The target is an ATP-dependent DNA ligase from an unclassified Mesorhizobium, possibly a single domain: MDIIGVLREAGKPPMVLMADKGRYMGGAFVTFKADKRQALWDRVQGKVGAPPPKGMAKQKAEWLKPGLVGRVKFLKGEETLRHASLKDFREK

The starting binder is a 115-residue nanobody: QLQLVESGGGLVQAGGSMRLSCAASRNIDDYTLGWHRQAPGKQRELVAKIRGGRTSYADSVKGRFTISRDNTKNTVYLQMNSLKVEDTAVYYCAALDRDNGIMYWGQGTQVTVSS

The predicted pose of the binder on its target:
């Protein structure tokens, strides 16, 4: 899935916003250990500056340019990214 | 809250040089510091970043721009040499908290390169 944005809320793990083939799928929490978390933020830093996706202008997020993809794991019994975790990421 | 204030922008002739400064309101040792720019009609782009002794540059500025920092002054610099008209943009100082992913932004400073 494409990583299209980053969302920070006080007292919560950071969340990446995910899309599949242009369709918004929801957020995934970032629970990586420090090295992998820092590597993620380094990639994100190079991608910031995109406008909000169509229909998402009211969603508060740092929106990302294309090229960052991630693998997510759904919680058992979930069909959406609600309570999903980011398991890996790479540049396309 | 980390506060960032840019200075040093202005008008410069193509082929010229300019140095931007960014003063931070507190210690910057634990941040990745960077310069981004946004040209008219374009998306904001990362130009240079520095963490510790490691630097990285966009291909369009390699060999012409140098990022540096002085941690004793909580200041990051961008030395811009051999400036081109295409370098005209608002330049923003940014700090990335590598633990939580929060980015702090300065207000921006205009750089205009005339031919």
């Amino acid at each position: 899935m494409d990583i299209i944005g980053v969302l920070r809320e006080a007292g919560k793990p950071p969340m990446v916003l995910m899309a599949d083939k242009g369709r918004y799928m929801g957020g995934a929490f970032v629970t990586f250990k420090a090295d992998k978390r820092q590597a993620l933020w380094d990639r994100v830093q190079g991608k910031v500056g995109a406008p909000p996706p169509k229909g998402m202008a009211k969603q508060k997020a740092e929106w990302l340019k294309p090229g960052l993809v991630g693998r997510v794991k759904f919680l058992k019994g979930e069909e959406t990214l609600r309570h999903a975790s980011l398991k890996d990421f790479r540049e396309k | 809250q980390l506060q960032l204030v840019e200075s040093g922008g202005g008008l410069v002739q193509a082929g010229g040089s300019m140095r931007l400064s960014c003063a931070a309101s507190r210690n910057i040792d634990d941040y990745t510091l960077g310069w981004h720019r946004q040209a008219p009609g374009k998306q904001r782009e990362l130009v240079a970043k520095i963490r510790g002794g490691r630097t990285s540059y966009a291909d369009s500025v390699k060999g012409r721009f140098t990022i540096s920092r002085d941690n004793t002054k909580n200041t990051v610099y961008l030395q811009m040499n051999s400036l081109k008209v295409e370098d005209t943009a608002v330049y923003y100082c940014a700090a990335l908290d590598r633990d939580n992913g929060i980015m702090y932004w300065g207000q921006g400073t205009q750089v205009t390169v005339s031919s």

The site centres on a helical stretch of the target bearing Arg37, Gln38, Trp41, Asp42, Val44 and Gln45. Around it lie Val6 on a strand and loop residues including Arg8, Pro14, Val48 and Glu62. Numbering is sequential along each chain, not by an antibody scheme.

All structures and binding outcomes here are computed; none is measured. Each step edits the incumbent, the best design so far.

## Step 1: N100Y

The binder's CDR3 Asn100 grazes target Arg8, Pro14 and Trp41. Does N100Y improve the fit?

Result: No, predicted binding worsens. The variant has no reliable pose, so it is only a guess that the ring is too bulky here.

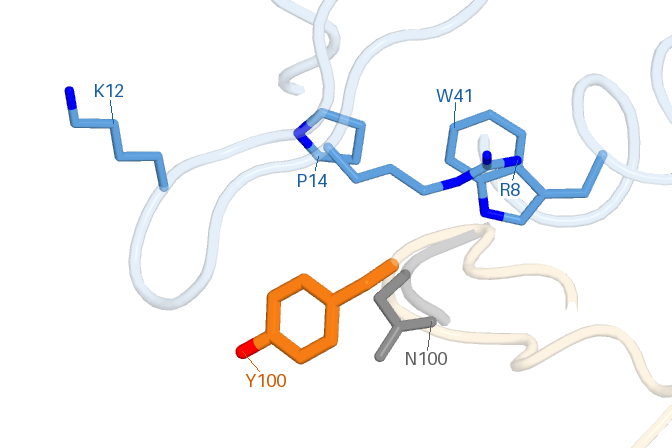
N100Y near target Arg8, Lys12, Pro14 and Trp41, with the old side chain gray, the new one orange and target residues blue. These views use one predicted model apiece and draw its polar contacts as dashes; only those that persist from model to model count as bonds in the text.

## Step 2: K49S

In CDR2, Lys49 lightly touches target Asp42 and Gln45. Suppose K49S is introduced: what happens?

Result: Predicted binding hardly changes. Ser49 still skims target Gln45, and nearby packing shifts. The lysine seems to contribute little in this design.

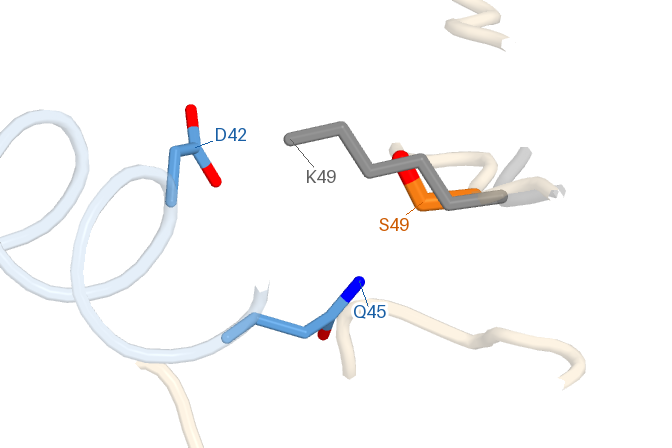
K49S beside target Asp42 and Gln45.

## Step 3: D97W

CDR3's Asp97 just reaches target Trp41. True or false: the D97W variant binds less tightly than the incumbent?

Result: False; modelled binding is roughly equal. Trp97 also makes only marginal contact with that residue, suggesting that this side chain lies outside the main interface.

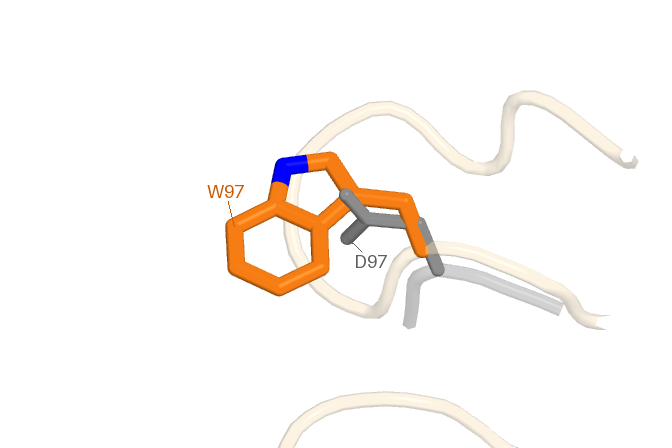
D97W, with no target residue near enough to draw.

## Step 4: R98Q and G101I

In CDR3, Arg98 rests against target Gln38, and Gly101 brushes target Trp41. Would R98Q with G101I make binding worse or better?

Result: Worse, in the prediction, and no dependable pose emerges. This step alone cannot divide the blame.

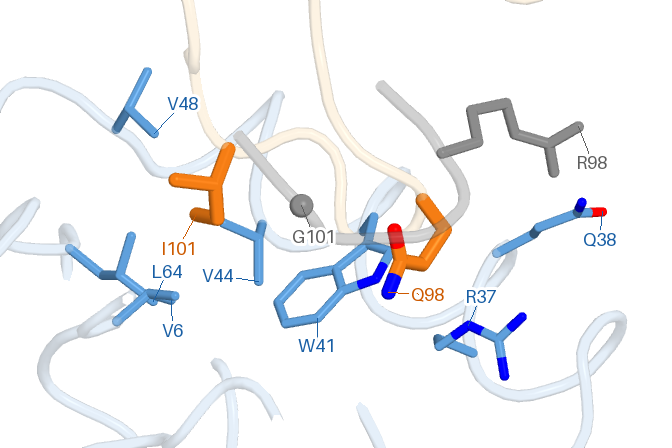
R98Q and G101I laid onto the incumbent's pose, with target Val6, Arg37, Gln38, Trp41, Val44, Val48 and Leu64.

## Step 5: R98A

What happens if R98A shortens the binder side chain lying against target Gln38?

Result: Computed binding is roughly unchanged. Ala98 keeps the contact, so arginine's charge appears dispensable.

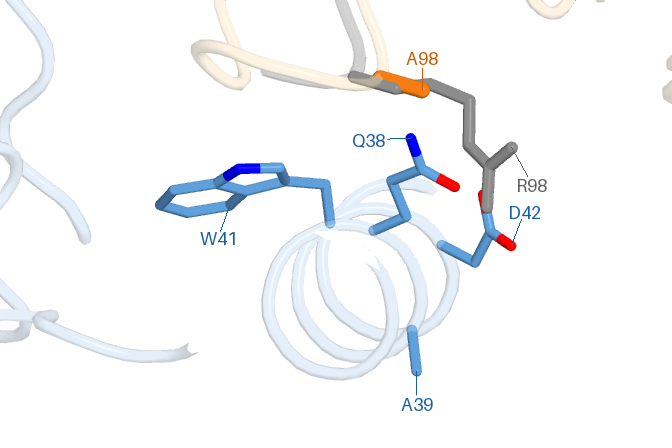
R98A with target Gln38, Ala39, Trp41 and Asp42.

## Step 6: G101I

Binder Gly101 has only a glancing contact with target Trp41. Does G101I alone improve complementarity?

Result: No, predicted binding is far worse, with no trustworthy pose. The loop may depend on glycine's small size or backbone freedom, both lost with a β-branched residue. This edit could be enough to explain step 4.

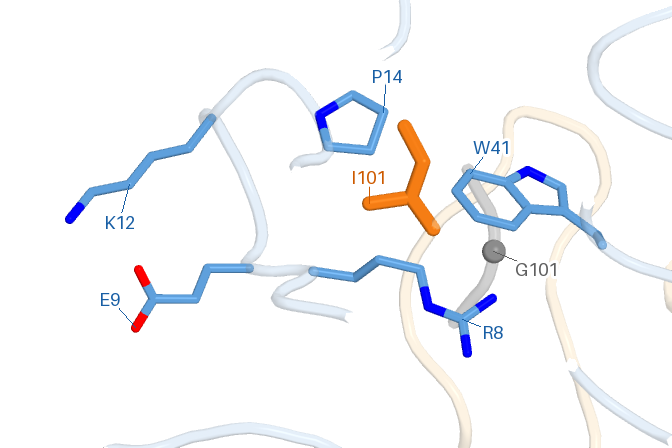
G101I with target Arg8, Glu9, Lys12, Pro14 and Trp41.

## Step 7: G101M and I102D

Binder Gly101 skims target Trp41, while its neighbour Ile102 leans on target Arg8. Suppose G101M and I102D enter together: what follows?

Result: Little change is predicted. Met101 nestles against target Val6, Pro14, Trp41 and Val44, and Asp102 forms a salt bridge with target Arg8. Flexible methionine may fit where isoleucine cannot, although either edit could be masking a cost of the other.

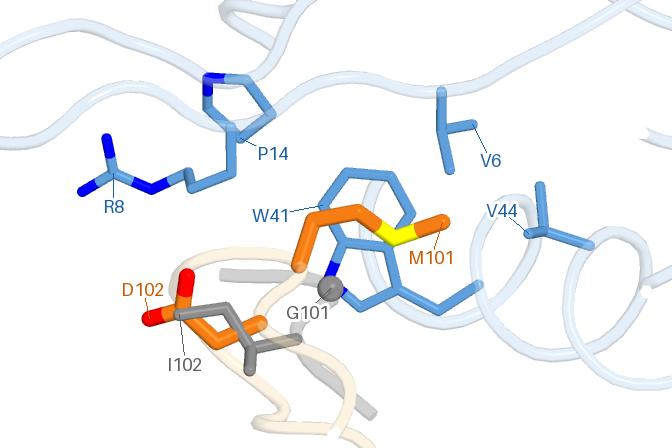
G101M and I102D among target Val6, Arg8, Pro14, Trp41 and Val44.

## Step 8: G34Y

CDR1's Gly34 scarcely contacts target Gln45. True or false: G34Y loosens binding?

Result: True, as modelled. No convincing pose is found; perhaps tyrosine has too little room. The starting design is still the incumbent.

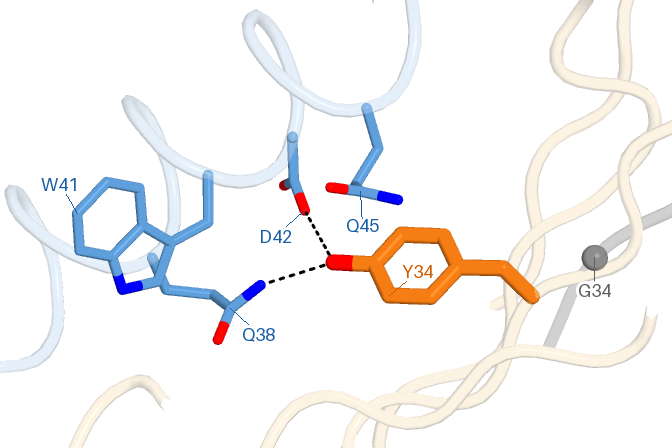
G34Y with target Gln38, Trp41, Asp42 and Gln45.

## Step 9: R98M

Binder Arg98 lies against target Gln38. Hypothetically, would R98M make binding worse or better?

Result: Better, by prediction, and R98M is carried forward. Met98 keeps the contact, binder Lys49 gains a salt bridge to target Asp42, and binder Leu46 replaces Met103 against target Gln45. Since alanine makes no difference, the benefit may come from a long nonpolar side chain rather than from charge removal alone.

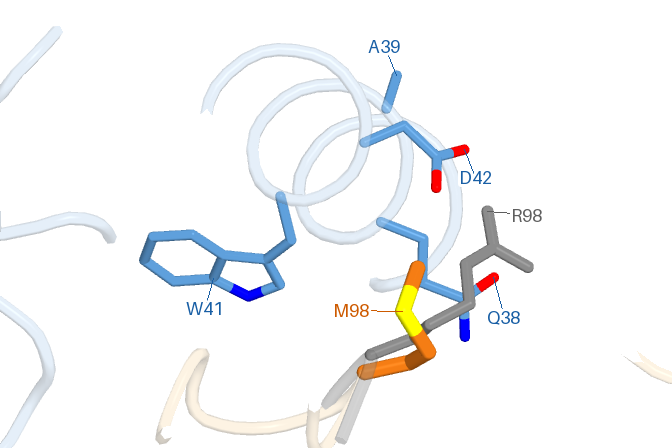
R98M with target Gln38, Ala39, Trp41 and Asp42.

## Step 10: M103F

CDR3's Met103 now sits against target Val48. What happens if we go with M103F?

Result: Predicted binding improves, and M103F joins the incumbent. Phe103 contacts target Val44, Gln45, Val48 and Glu62, and binder Met98 reaches target Trp41, though some contacts elsewhere disappear. The ring probably covers the nonpolar valine patch more fully.

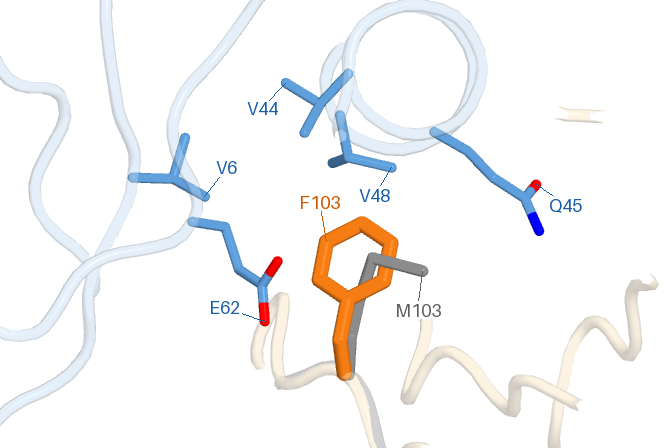
M103F with target Val6, Val44, Gln45, Val48 and Glu62.

## Step 11: T32S

In CDR1, Thr32 only grazes target Gln45. Does T32S improve complementarity?

Result: Yes, computed binding improves, and T32S is kept. Ser32 makes backbone and side-chain hydrogen bonds with target Gln45. Losing threonine's methyl group may let the hydroxyl approach at a better angle.

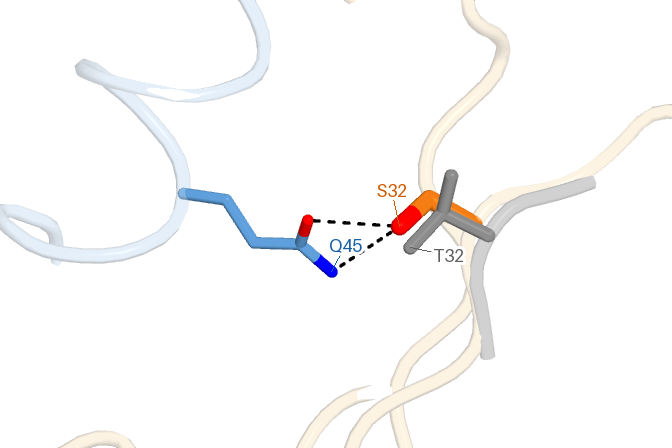
T32S beside target Gln45.

## Step 12: D97R and D99L

In CDR3, Asp97 brushes target Trp41, and Asp99 has a backbone hydrogen bond with target Arg37. Suppose D97R and D99L are introduced: how does binding respond?

Result: It is predicted to weaken. Both contacts survive, so they do not explain the loss. Making the loop more positive near target Arg37 may be unfavorable, but neither edit is tested alone.

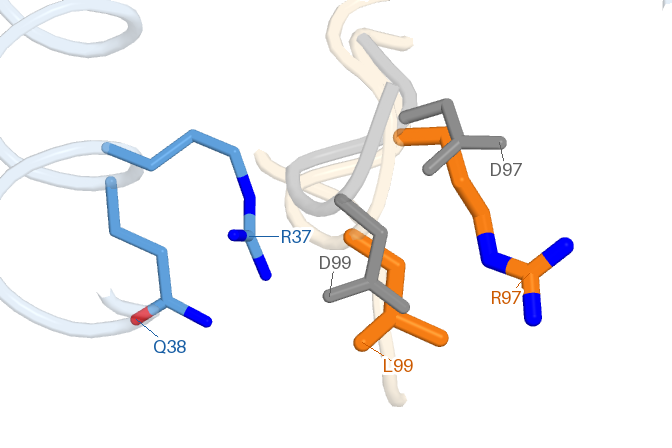
D97R and D99L with target Arg37 and Gln38.

## Step 13: S32R

Binder Ser32 hydrogen-bonds to target Gln45. True or false: the S32R variant binds less tightly than the incumbent?

Result: True, modelled binding is weaker. Arg32 trades those bonds for a salt bridge with target Asp42. A small, well-placed hydroxyl seems to be worth more here than a charge on a long, flexible chain.

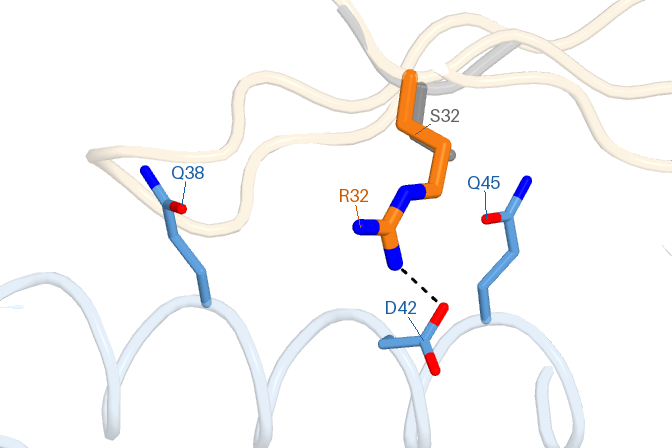
S32R with target Gln38, Asp42 and Gln45.

## Step 14: G101M and F103K

Binder Gly101 skims target Val6 and Trp41, while binder Phe103 covers target Val44, Gln45, Val48 and Glu62. Would G101M with F103K be worse or better?

Result: Far worse in predicted binding, with no reliable pose. Methionine is tolerated in step 7, so suspicion falls on replacing the ring with a charge beside the valines. The backgrounds differ, however, and either edit may contribute.

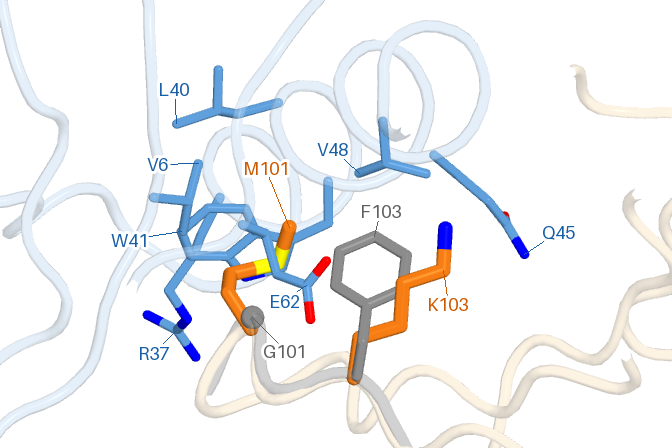
G101M and F103K laid onto the incumbent's pose, with target Val6, Arg37, Leu40, Trp41, Gln45, Val48 and Glu62.

## Step 15: N100Q

Binder Asn100 now rests on target Arg8 and hydrogen-bonds to it. What happens with N100Q?

Result: Very little, by prediction, so the incumbent stays. Gln100 preserves both interactions, presumably because it offers the same amide group.

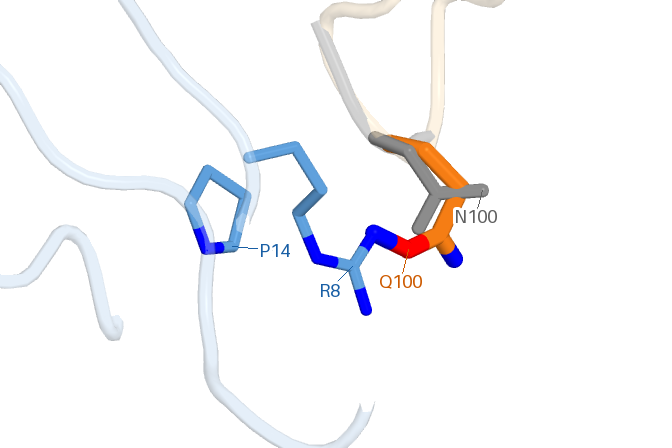
N100Q with target Arg8 and Pro14.

## Step 16: L96Y

CDR3's Leu96 fits against target Trp41 and Gln45. Does L96Y improve that fit?

Result: No, computed binding falls sharply. Tyr96 touches the same residues, while binder Trp105 loses its packing against target Glu62 and other contacts form. These shifts do not clearly explain so large a loss; the bigger, more polar side chain may sit poorly against the helix.

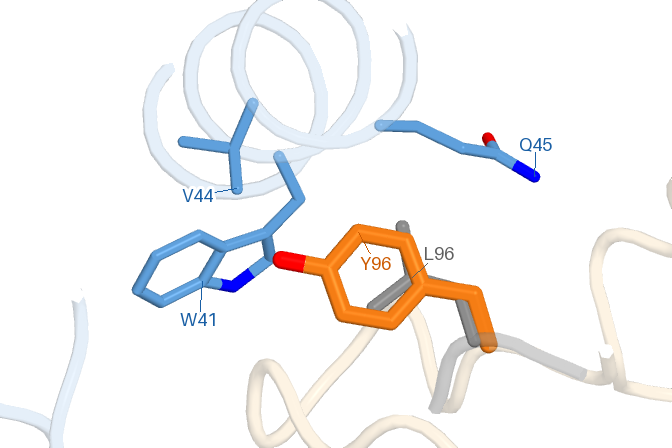
L96Y with target Trp41, Val44 and Gln45.

## Step 17: L33V and I102V

CDR1's Leu33 just reaches target Gln45, and CDR3's Ile102 leans on target Arg8. True or false: L33V with I102V weakens binding?

Result: False; tighter binding is predicted, and both edits are kept. The valines retain those contacts, while binder Asn100 loses its hydrogen bond to target Arg8. The contacts do not account for the gain, and neither edit can be credited separately.

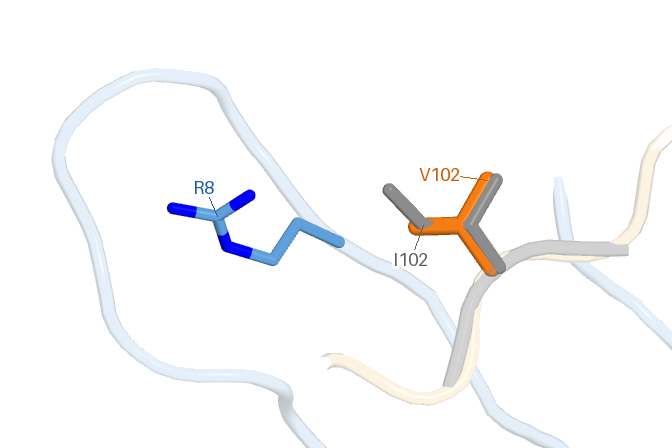
I102V beside target Arg8.

## Step 18: G101F

Binder Gly101 lightly touches target Val6 and Trp41. Hypothetically, would G101F make binding worse or better?

Result: Much worse, as modelled. Phe101 contacts target Val6, Pro14, Trp41, Val44 and Glu62, but binder Asn100 and Val102 lose their packing against target Arg8. The ring may gain its contacts by pushing the loop out of a better arrangement.

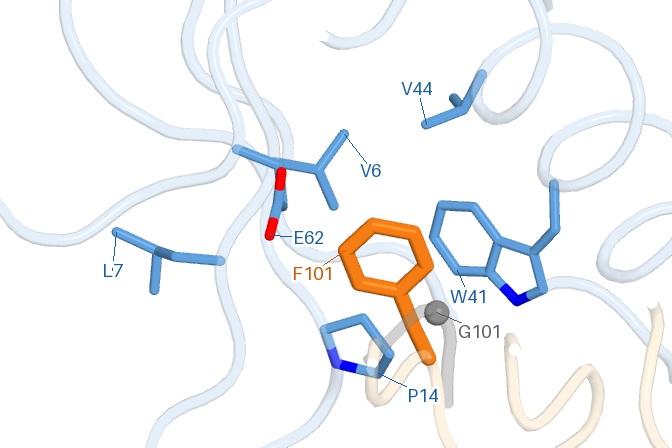
G101F with target Val6, Leu7, Pro14, Trp41, Val44 and Glu62.

## What does this target want from a binder?

The best design carries T32S, L33V, R98M, I102V and M103F, and is predicted to bind far better than the start: QLQLVESGGGLVQAGGSMRLSCAASRNIDDYSVGWHRQAPGKQRELVAKIRGGRTSYADSVKGRFTISRDNTKNTVYLQMNSLKVEDTAVYYCAALDMDNGVFYWGQGTQVTVSS

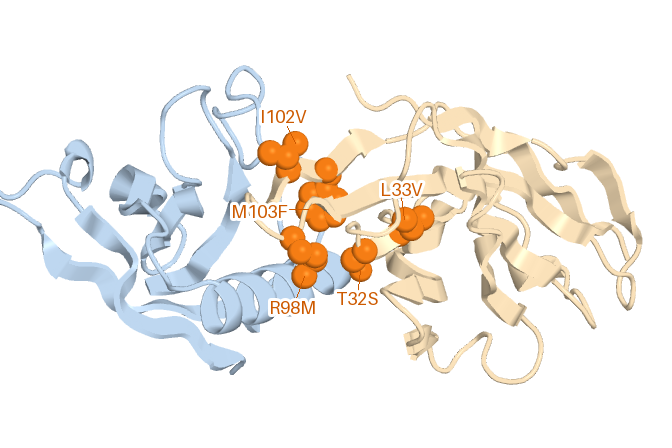
The final complex, with the target pale blue, the binder pale orange and side chains that differ from the start as orange spheres.

In this confidently modelled interface, the predictions favor a largely nonpolar CDR3 face: leucine at 96 against target Trp41 and Gln45, methionine at 98 against target Gln38 and Trp41, and phenylalanine at 103 over target Val44 and Val48. Framework Trp105 extends that face across target Val48 and Glu62.

Around it, they favor matched polar partners: binder Ser32 with target Gln45, binder Lys49 with target Asp42, binder Arg51 with target Gln38, and binder Asp99 with target Arg37. An amide at binder position 100 and valine at 102 lie against target Arg8, with the valine's benefit seen only alongside L33V.

The predictions disfavor tyrosine at binder positions 34, 96 and 100, arginine at 32, and the pairs D97R with D99L and G101M with F103K. Glycine is the safest choice at 101, where isoleucine and phenylalanine are very costly and extra contacts bring no predicted gain.